Engineer: What is the target, and where is the site?

Analyst: It is human ENPP4, an ectonucleotide pyrophosphatase/phosphodiesterase. The site combines an aromatic patch, polar loops and charged helices. All structures and binding outcomes here are computational estimates, not measurements.

Engineer: The target sequence is: LPPKLLLVSFDGFRADYLKNYEFPHLQNFIKEGVLVEHVKNVFITKTFPNHYSIVTGLYEESHGIVANSMYDAVTKKHFSDSNDKDPFWWNEAVPIWVTNQLQENRSSAAAMWPGTDVPIHDTISSYFMNYNSSVSFEERLNNITMWLNNSNPPVTFATLYWEEPDASGHKYGPEDKENMSRVLKKIDDLIGDLVQRLKMLGLWENLNVIITSDHGMTQCSQDRLINLDSCIDHSYYTLIDLSPVAAILPKINRTEVYNKLKNCSPHMNVYLKEDIPNRFYYQHNDRIQPIILVADEGWTIVLNESSQKLGDHGYDNSLPSMHPFLAAHGPAFHKGYKHSTINIVDIYPMMCHILGLKPHPNNGTFGHTKCLLVDQWCI

The starting nanobody is: EVQLVESGGGLVQPGGSLRLSCAASGFTFDDYAMSWVRQAPGKGLEWVADIYQDGSEKDYVDSVKGRFTISRDNAKKSLYLQMNSLRAEDTAVYYCAKEGYDWLTGYPFDYRGQGTLVTVSS

Computed backbone of the complex, before any changes:
């Protein structure tokens, strides 16, 4: 019997929510499985780059999804336009669902994970839902469990994506205890529903389940705005992405644009591409623009207007507020084990091991996660 | 073509009530959460309330909780805001917005109409 894995993401689930709020269902899941308290994600700490890093084991510069908004200077293509499902963007890596379903007698299924509705290397997930934020968690769960239970060849790798708590984190900010408590309680109820459904369908005992997230969330404020228009005229550059990491394509001499920006705010670092800190692993891709601006935590870069967000993410990946967690349960995992930290790129080789897949070259370290697994010697 | 048409605004004294309506067309109304947002004179946009597709969940900004009620009628493709115990600070242009959570940007709304003016004044 081939091993099976369900990978679940709750977008924007900050690691310290686990200790600051009550999660009876998730805590029961963890008690019978494993917890990684902090997952160090990739810079920039945005949704698409980090979801693709989970399933490829690669830093953004290597997998090519370098932000939620991108420009490729060689082809003149923009990602945030109608071509976001163009395989061109995604083909710099091979995600785990492609590798999985190319194995004999295996299928993959997806309930809205970024990239699963795109034919990557001419291969699209065997079963998938096109992204639509209006589709309920229950409907996503119904589809994924139906595919796990009834498909031939069998679905051995499945993904499930949910927009919360990211949507509410942006709307209220993580410091709004009342609203975030209500939102997080609903998420815990959804986790309870997930576990209950898997038990009712007879899937629970033989399915490995990973519950994780792509990034956290930090509090923003109208008192912490960086007005880019006060420092530089729009005519000198093309804006590829704005906040909290702005991507600047100069229209004039790059050094002149840099000099106009370098003293714009004490709450923003300005980098020429070659000067981006090595620890970001964010330099060696043509989609990374010649100048990037990195705001300090909680600061928002704006174009002469107020911000609509009370919480945001995308900041330096060393910030604990940007880190998600990982919990897992199933036959491959220990019961009652807690681990402090892994890198988000480490998830991919662990998943490949669980599924018996040969990983593509990647940036993950299997040794970082082997203590989570029952079949590994933990030393 | 998405169209949202707001109505029901007007001049009202403090403590009074108004009911705003929004007629929607050009999209499958039942598939989208809907919001009310407002813009006071000289201020930015403020989210006021939202409601899930089926009406099951409603959220409000703190300044209007207990005074405003959002509702929807999916058969009539209409969104409503019942505003009670109105205060001078509720004076604004009120807009109906179609929710379209954009997982790339995180912004919670997509379209709005021309708005309807609510003035709360003695």
């Amino acid at each position: 019997l081939p091993p099976k894995l369900l990978l679940v993401s709750f977008d924007g689930f900050r690691a310290d929510y686990l200790k600051n709020y009550e999660f009876p269902h998730l805590q029961n899941f963890i008690k019978e499985g494993v917890l990684v308290e902090h997952v160090k994600n990739v810079f920039i700490t945005k949704t698409f780059p980090n979801h693709y890093s989970i399933v490829t084991g690669l830093y953004e510069e290597s997998h090519g999804i370098v932000a939620n908004s991108m420009y490729d200077a060689v082809t003149k293509k923009h990602f945030s336009d109608s071509n976001d499902k163009d395989p061109f963007w995604w083909n710099e890596a091979v995600p785990i669902w492609v590798t999985n379903q190319l194995q004999e007698n295996r299928s993959s299924a997806a309930a809205m994970w970024p990239g699963t509705d795109v034919p990557i290397h001419d291969t699209i997930s065997s079963y998938f839902m096109n992204y639509n934020s209006s589709v309920s968690f229950e409907e996503r769960l119904n589809n994924i469990t139906m595919w796990l239970n009834n498909s031939n060849p069998p679905v051995t790798f499945a993904t499930l994506y949910w927009e919360e708590p990211d949507a509410s984190g942006h709307k209220y900010g993580p410091e709004d205890k009342e609203n975030m408590s209500r939102v997080l309680k609903k998420i815990d109820d959804l986790i309870g529903d997930l576990v209950q459904r898997l038990k009712m369908l007879g899937l629970w005992e033989n399915l490995n389940v990973i519950i994780t997230s792509d990034h956290g969330m930090t509090q923003c404020s109208q008192d912490r705005l960086i007005n880019l228009d006060s420092c530089i005229d729009h005519s000198y550059y093309t804006l590829i992405d704005l906040s909290p990491v702005a991507a600047i394509l100069p229209k004039i001499n790059r050094t002149e644009v840099y000099n106009k920006l370098k003293n714009c705010s004490p709450h923003m670092n300005v980098y020429l591409k070659e000067d981006i800190p090595n620890r970001f692993y964010y330099q060696h891709n043509d989609r990374i623009q010649p100048i990037i601006l990195v705001a300090d935590e909680g600061w928002t870069i704006v174009l002469n207007e107020s911000s609509q967000k009370l919480g945001d993410h995308g900041y330096d990946n060393s910030l604990p507020s940007m880190h998600p967690f990982l919990a897992a349960h199933g036959p491959a995992f220990h019961k009652g084990y807690k681990h402090s930290t892994i890198n988000i790129v480490d998830i991919y080789p662990m998943m490949c091991h669980i599924l018996g897949l040969k990983p593509h070259p990647n940036n993950g370290t299997f040794g970082h996660t082997k203590c989570l697994l029952v079949d590994q010697w933990c030393i | 073509e998405v169209q949202l048409v707001e109505s029901g605004g007007g001049l009202v004294q403090p403590g009074g009530s108004l009911r705003l309506s929004c007629a929607a067309s050009g999209f499958t109304f039942d598939d989208y959460a809907m919001s009310w947002v407002r813009q006071a004179p000289g201020k930015g946009l403020e989210w006021v309330a939202d409601i899930y597709q089926d009406g099951s969940e409603k959220d409000y900004v703190d300044s209007v909780k207990g005074r405003f009620t959002i509702s929807r009628d999916n058969a009539k493709k209409s969104l409503y805001l019942q505003m009670n115990s109105l205060r001078a600070e509720d004076t604004a242009v009120y807009y109906c917005a179609k929710e379209g959570y954009d997982w790339l940007t995180g912004y919670p709304f997509d379209y709005r109409g021309q708005g309807t003016l609510v003035t709360v004044s003695s």

Numbering is sequential along each chain, without an antibody scheme. Each mutant is built on the reference, the best design so far. Is the W103Y, P108S mutant predicted to bind less well than the start?

Analyst: No, it is predicted to bind better, and becomes the reference. The start has no reliable placement, whereas binder Y103 now rests against target F48, P114, Y131 and Y161, hydrogen-bonding to K85 and, through its backbone, Y131. Binder S108 makes no lasting contact, though removing proline may free the CDR3 loop. Either substitution could be responsible.

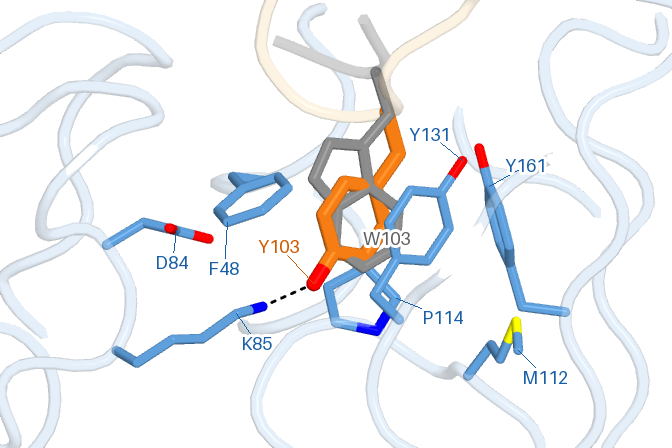
W103Y near target F48, K85, Y131 and Y161, with the old side chain gray, the new orange and the target's residues blue. Here and below, any dashes link polar atoms that lie close in one sampled model; the text goes by what most predictions agree on, which may be fewer bonds.

Engineer: Should I expect Y52K, G100S and Y103I to leave binding intact, or change it?

Analyst: Expect a change for the worse, so the reference stays. Binder Y52 only grazes target S134 and binder G100 has no regular partner, but Y103 covers the aromatic patch. Losing that ring may be why the mutant has no settled pose.

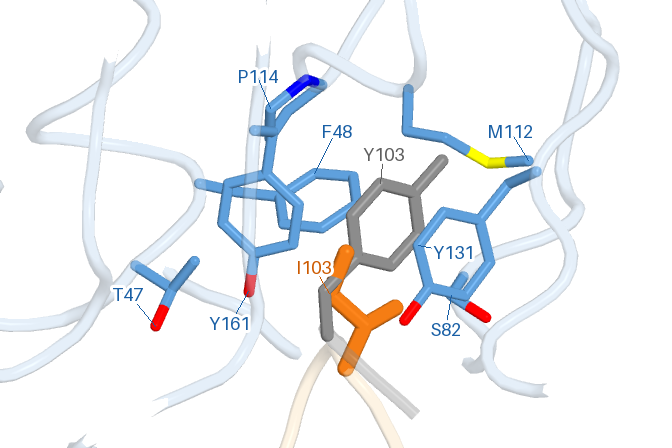
Y103I beside target F48, P114, Y131 and Y161.

Engineer: Verdict on A33Y, Y52S and Y103I?

Analyst: Strongly detrimental in the prediction, and none is kept. The binder loses the same ring and gains bulk at CDR1 position 33, where alanine makes no stable contact. Without a dependable pose, contacts cannot apportion the blame.

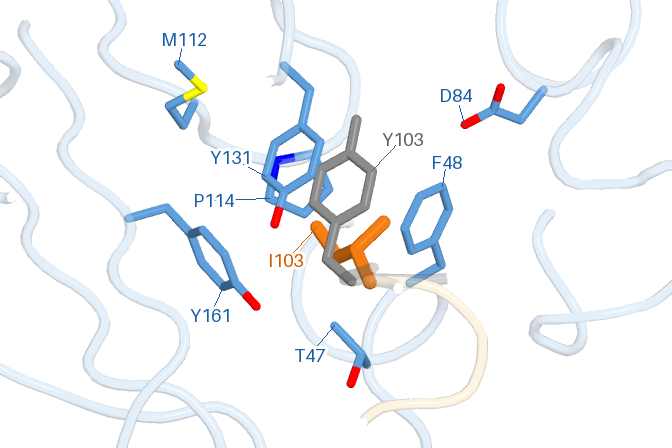
Y103I among target F48, M112, Y131 and Y161.

Engineer: Does the Y52K, Y103W mutant bind less well in the model?

Analyst: No, modelled binding improves, and both carry forward. Binder W103 gives up tyrosine's hydrogen bonds but keeps its packing partners and adds target M112 and W113. The larger indole probably fills this hydrophobic patch better. Binder K52 loses the light touch on target S134, and its share is unresolved.

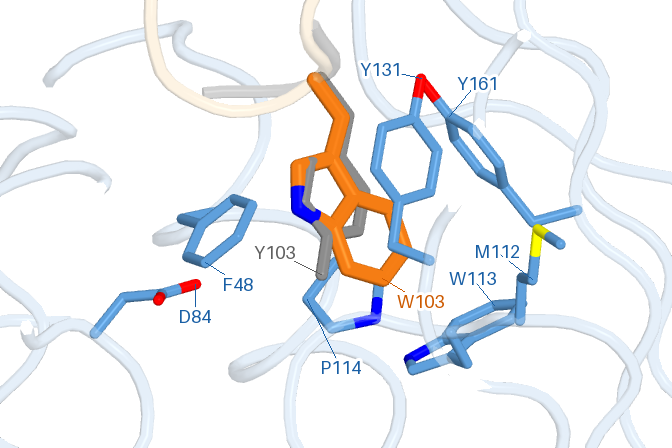
Y103W with target F48, M112, W113, P114, Y131 and Y161.

Engineer: Would A33Y, K52Y and W103I preserve binding or change it?

Analyst: They change predicted binding greatly for the worse, and are dropped. The binder can no longer be placed reliably. Of the replaced residues only W103 holds the target steadily, making its loss the likeliest cause.

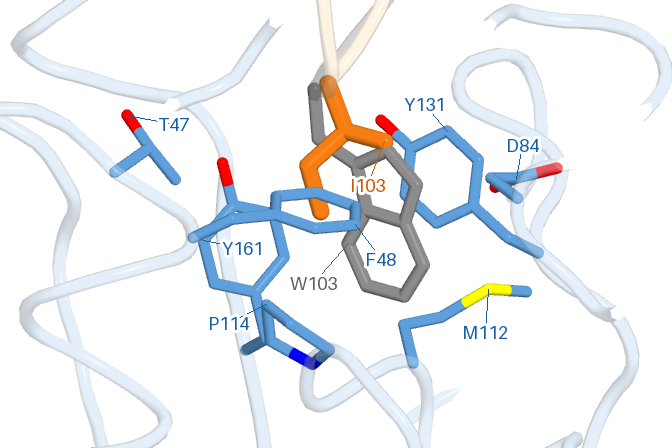
W103I near target F48, M112, P114 and Y161.

Engineer: Verdict on K52R?

Analyst: Predicted neutral, so the reference keeps K52. Unlike lysine, the arginine reaches the target, hydrogen-bonding to the S134 backbone and lying against S136. Binder D31 and Q53 also engage target S134, but binder W47 leaves target Y172. The gains and loss may cancel.

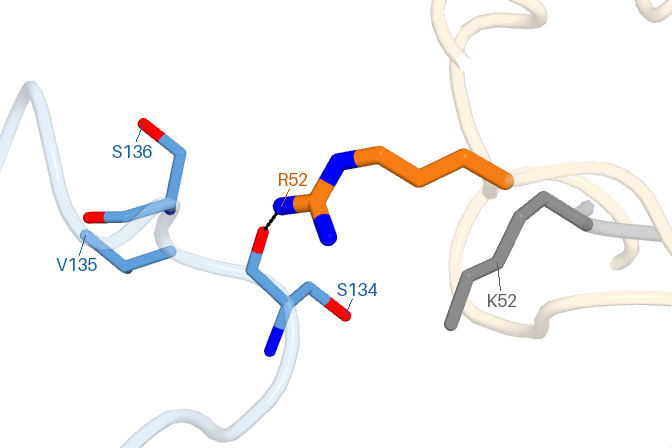
K52R beside target S134, V135 and S136.

Engineer: Is binding expected to weaken with A33Y, K52S and Y111S?

Analyst: Yes, it is predicted weaker, and the reference stands. Binder Y33 gains a hydrogen bond to target R182, position 52 remains unengaged, and S111 loses tyrosine's packing on target Q308. Elsewhere, binder W47 leaves target K171 and Y172, and binder E57 loses its salt bridge to target K186. These losses may outweigh the several new contacts.

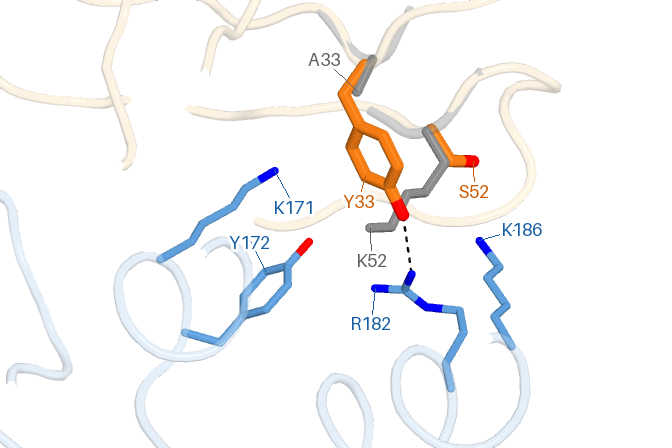
A33Y and K52S near target K171, Y172, R182 and K186, with the old binder laid onto the new pose.

Engineer: Should I expect A33W and W103I to alter binding?

Analyst: Expect it to be far worse, so neither is retained. No convincing pose emerges. A tryptophan at the unengaged binder position 33 apparently cannot make up for the one removed from the aromatic patch.

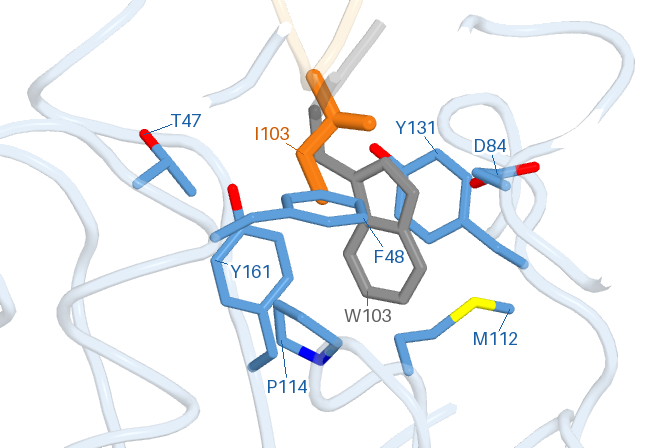
W103I alongside target T47, F48, Y131 and Y161.

Engineer: Verdict on K52Y, D59Y and G100S?

Analyst: Beneficial by prediction, and this is the new reference. In CDR2, binder D59 forms salt bridges with target R182 and K186. Tyrosine trades them for packing against target Y172, N179, R182 and V183, while binder E57 picks up a bridge to R182 and binder D50 meets Y172. A broad ring may suit this helical surface when a neighbour supplies the charge. Binder positions 52 and 100 stay out of steady contact, but could contribute indirectly.

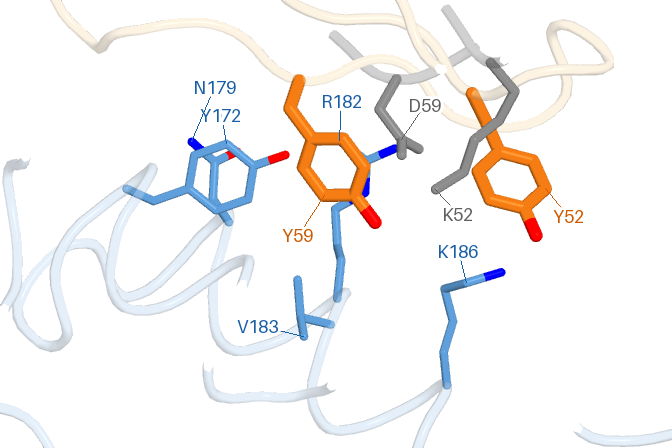
D59Y and K52Y with target Y172, N179, R182, V183 and K186.

Engineer: Does the W103I, S108E mutant bind less well in the prediction?

Analyst: Yes, predicted binding is far weaker, and it is discarded. Binder I103 stays on the patch but misses target M112 and W113, while position 108 still has no partner. Binder E57 also loses its bridge to target R182, and new packing elsewhere does not appear to compensate.

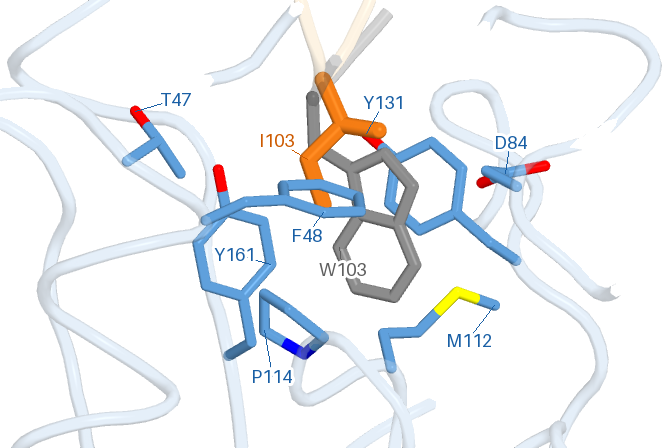
W103I facing target F48, M112, P114 and Y131.

Engineer: Should Y52K, D102N and W103I leave binding intact?

Analyst: No, expect a large change for the worse, so the reference holds. Binder N102 turns a glancing contact with target D81 into a hydrogen bond, and position 52 remains idle. However, binder I103 loses target M112, W113 and P114, and CDR2 loses contacts with target Y172 and R182, which probably matters more.

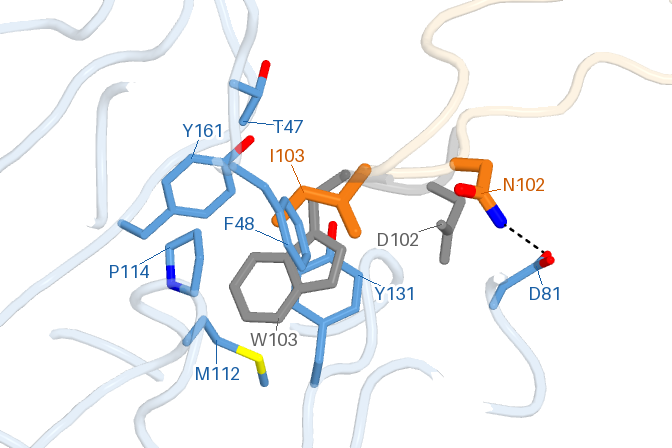
W103I and D102N near target F48, D81, Y131 and Y161.

Engineer: Verdict on W103I alone?

Analyst: Strongly detrimental to computed binding, so W103 stays. This isolates the substitution. Isoleucine still meets target F48, Y131 and Y161, but not M112, W113 or P114, and binder D50 and E57 lose contacts too. Hydrophobicity seems insufficient without the reach of a flat ring.

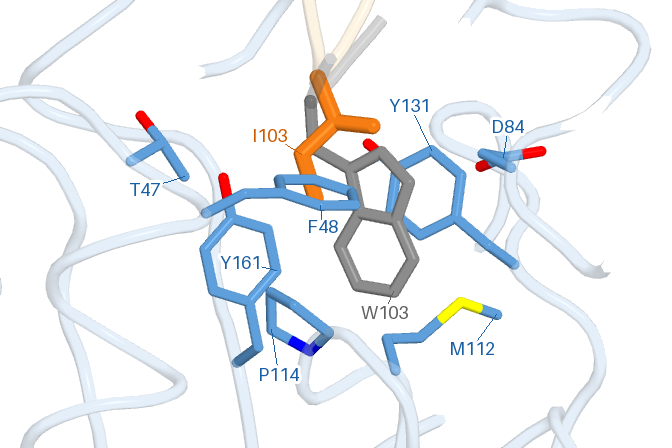
W103I amid target F48, M112, P114, Y131 and Y161.

Engineer: Is W103I with F109W predicted to bind less well than the reference?

Analyst: Yes, the prediction is much weaker binding, and both are rejected. Binder W109 merely keeps phenylalanine's contact with target Q308. Binder I103 adds target T47 but again loses M112, W113 and P114, while binder L104 loses its backbone hydrogen bond to target N68. Extra bulk at 109 appears to offer no rescue.

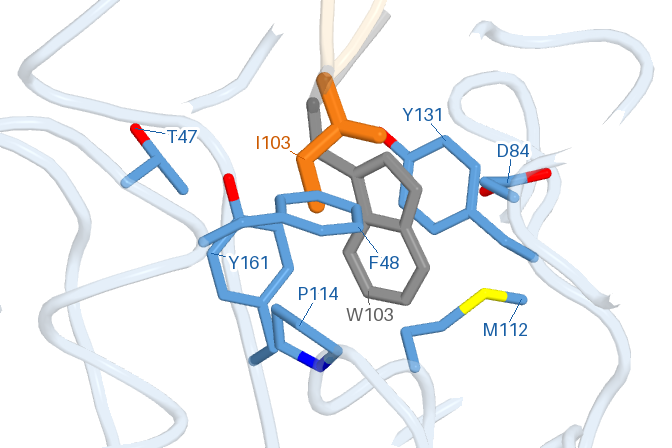
W103I next to target T47, F48, Y131 and Y161.

Engineer: Should I expect Y52W, D102N, L104K, Y107F and Y111H to change binding?

Analyst: Expect a change for the better, and all carry forward. Binder L104 lies along an acidic target loop. Lysine packs less widely there but forms salt bridges with target D81 and D84, plausibly a better chemical match. Binder W52 newly hydrogen-bonds to target Y172 and leans on K186. Binder N102 still only brushes the target, F107 keeps the packing on target K171, and H111 loses a faint contact with target Q308. No single substitution can take the credit.

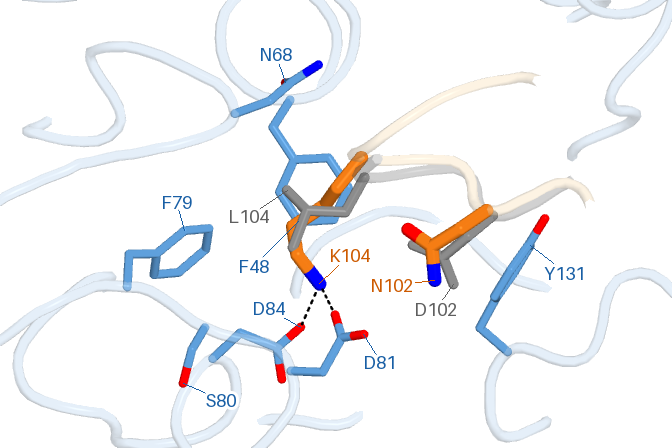
L104K and D102N with target F48, N68, D81, D84 and Y131.

Engineer: Verdict on D54S, K98R, K104Q, T105R and S108H?

Analyst: Predicted beneficial, and the mutant becomes the reference. Binder Q104 surrenders lysine's salt bridges, but its amide hydrogen-bonds to the backbone of target N68, S80 and D81. Binder R105 bridges to D81, whereas threonine only skims target K309. The pair may divide the work, one gripping backbone and the other matching charge. Binder positions 54, 98 and 108 have no persistent contacts before or after, though indirect effects remain possible.

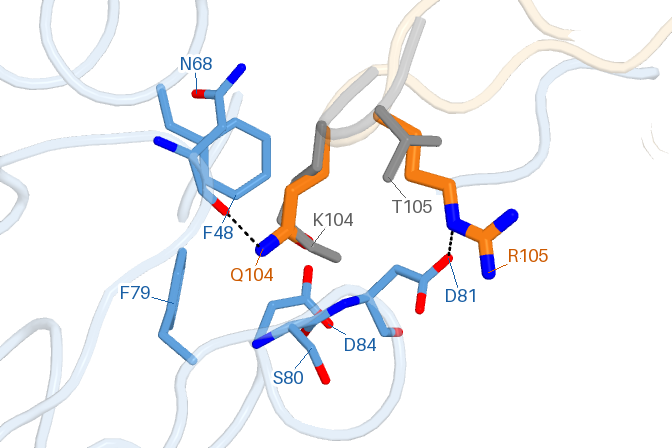
K104Q and T105R beside target N68, F79, S80 and D81.

Engineer: Does the A33D, H108S, F109Y mutant bind less well in the model?

Analyst: No, it is predicted to bind about as well, so the reference is unchanged. Binder D33 gains a salt bridge to target K171, positions 108 and 109 remain unengaged, and binder L45 gains contacts with target S307 and Q308. Binder D62 comes near the like-charged target E178, which may offset these gains.

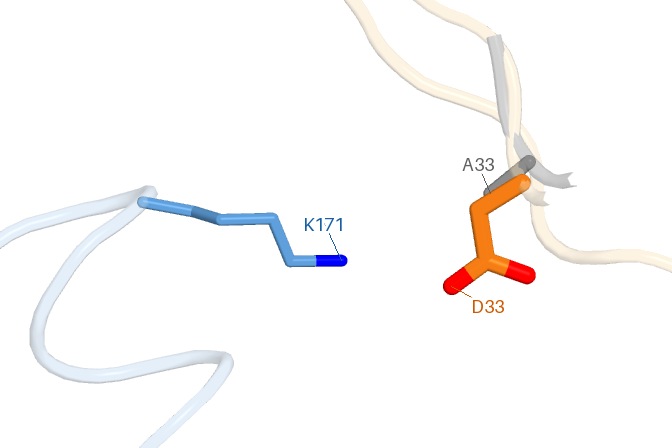
A33D beside target K171.

Engineer: Which design is best overall?

Analyst: The current reference, predicted to bind far better than the start and with a confidently modelled interface, is: EVQLVESGGGLVQPGGSLRLSCAASGFTFDDYAMSWVRQAPGKGLEWVADIWQSGSEKYYVDSVKGRFTISRDNAKKSLYLQMNSLRAEDTAVYYCARESYNWQRGFHFDHRGQGTLVTVSS

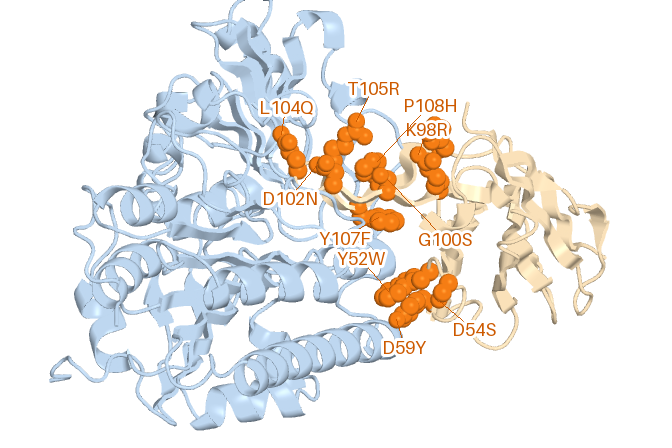
The final complex, with the target pale blue, the binder pale orange and side chains that differ from the start as orange spheres.

Engineer: What does this target want from a binder?

Analyst: The predictions favor a large aromatic at binder 103, preferably tryptophan, against target F48, M112, W113, P114, Y131 and Y161. That alone is insufficient, since the start has it too. Next to it, they favor a hydrogen-bonding side chain at 104 and a positive charge near target D81, as Q104 and R105 provide.

On the helical side, they favor binder aromatics at 52 and 59 around target Y172, supported by framework W47, with acidic binder D50, E57 and E99 pairing with the positive patch of target K171, R182 and K186. These preferences rest on grouped substitutions and modelled contacts, so they are less certain.

The predictions argue most clearly against isoleucine at binder 103. Bulky rings at binder 33 also appear only in mutants predicted to be weaker, though always alongside other substitutions.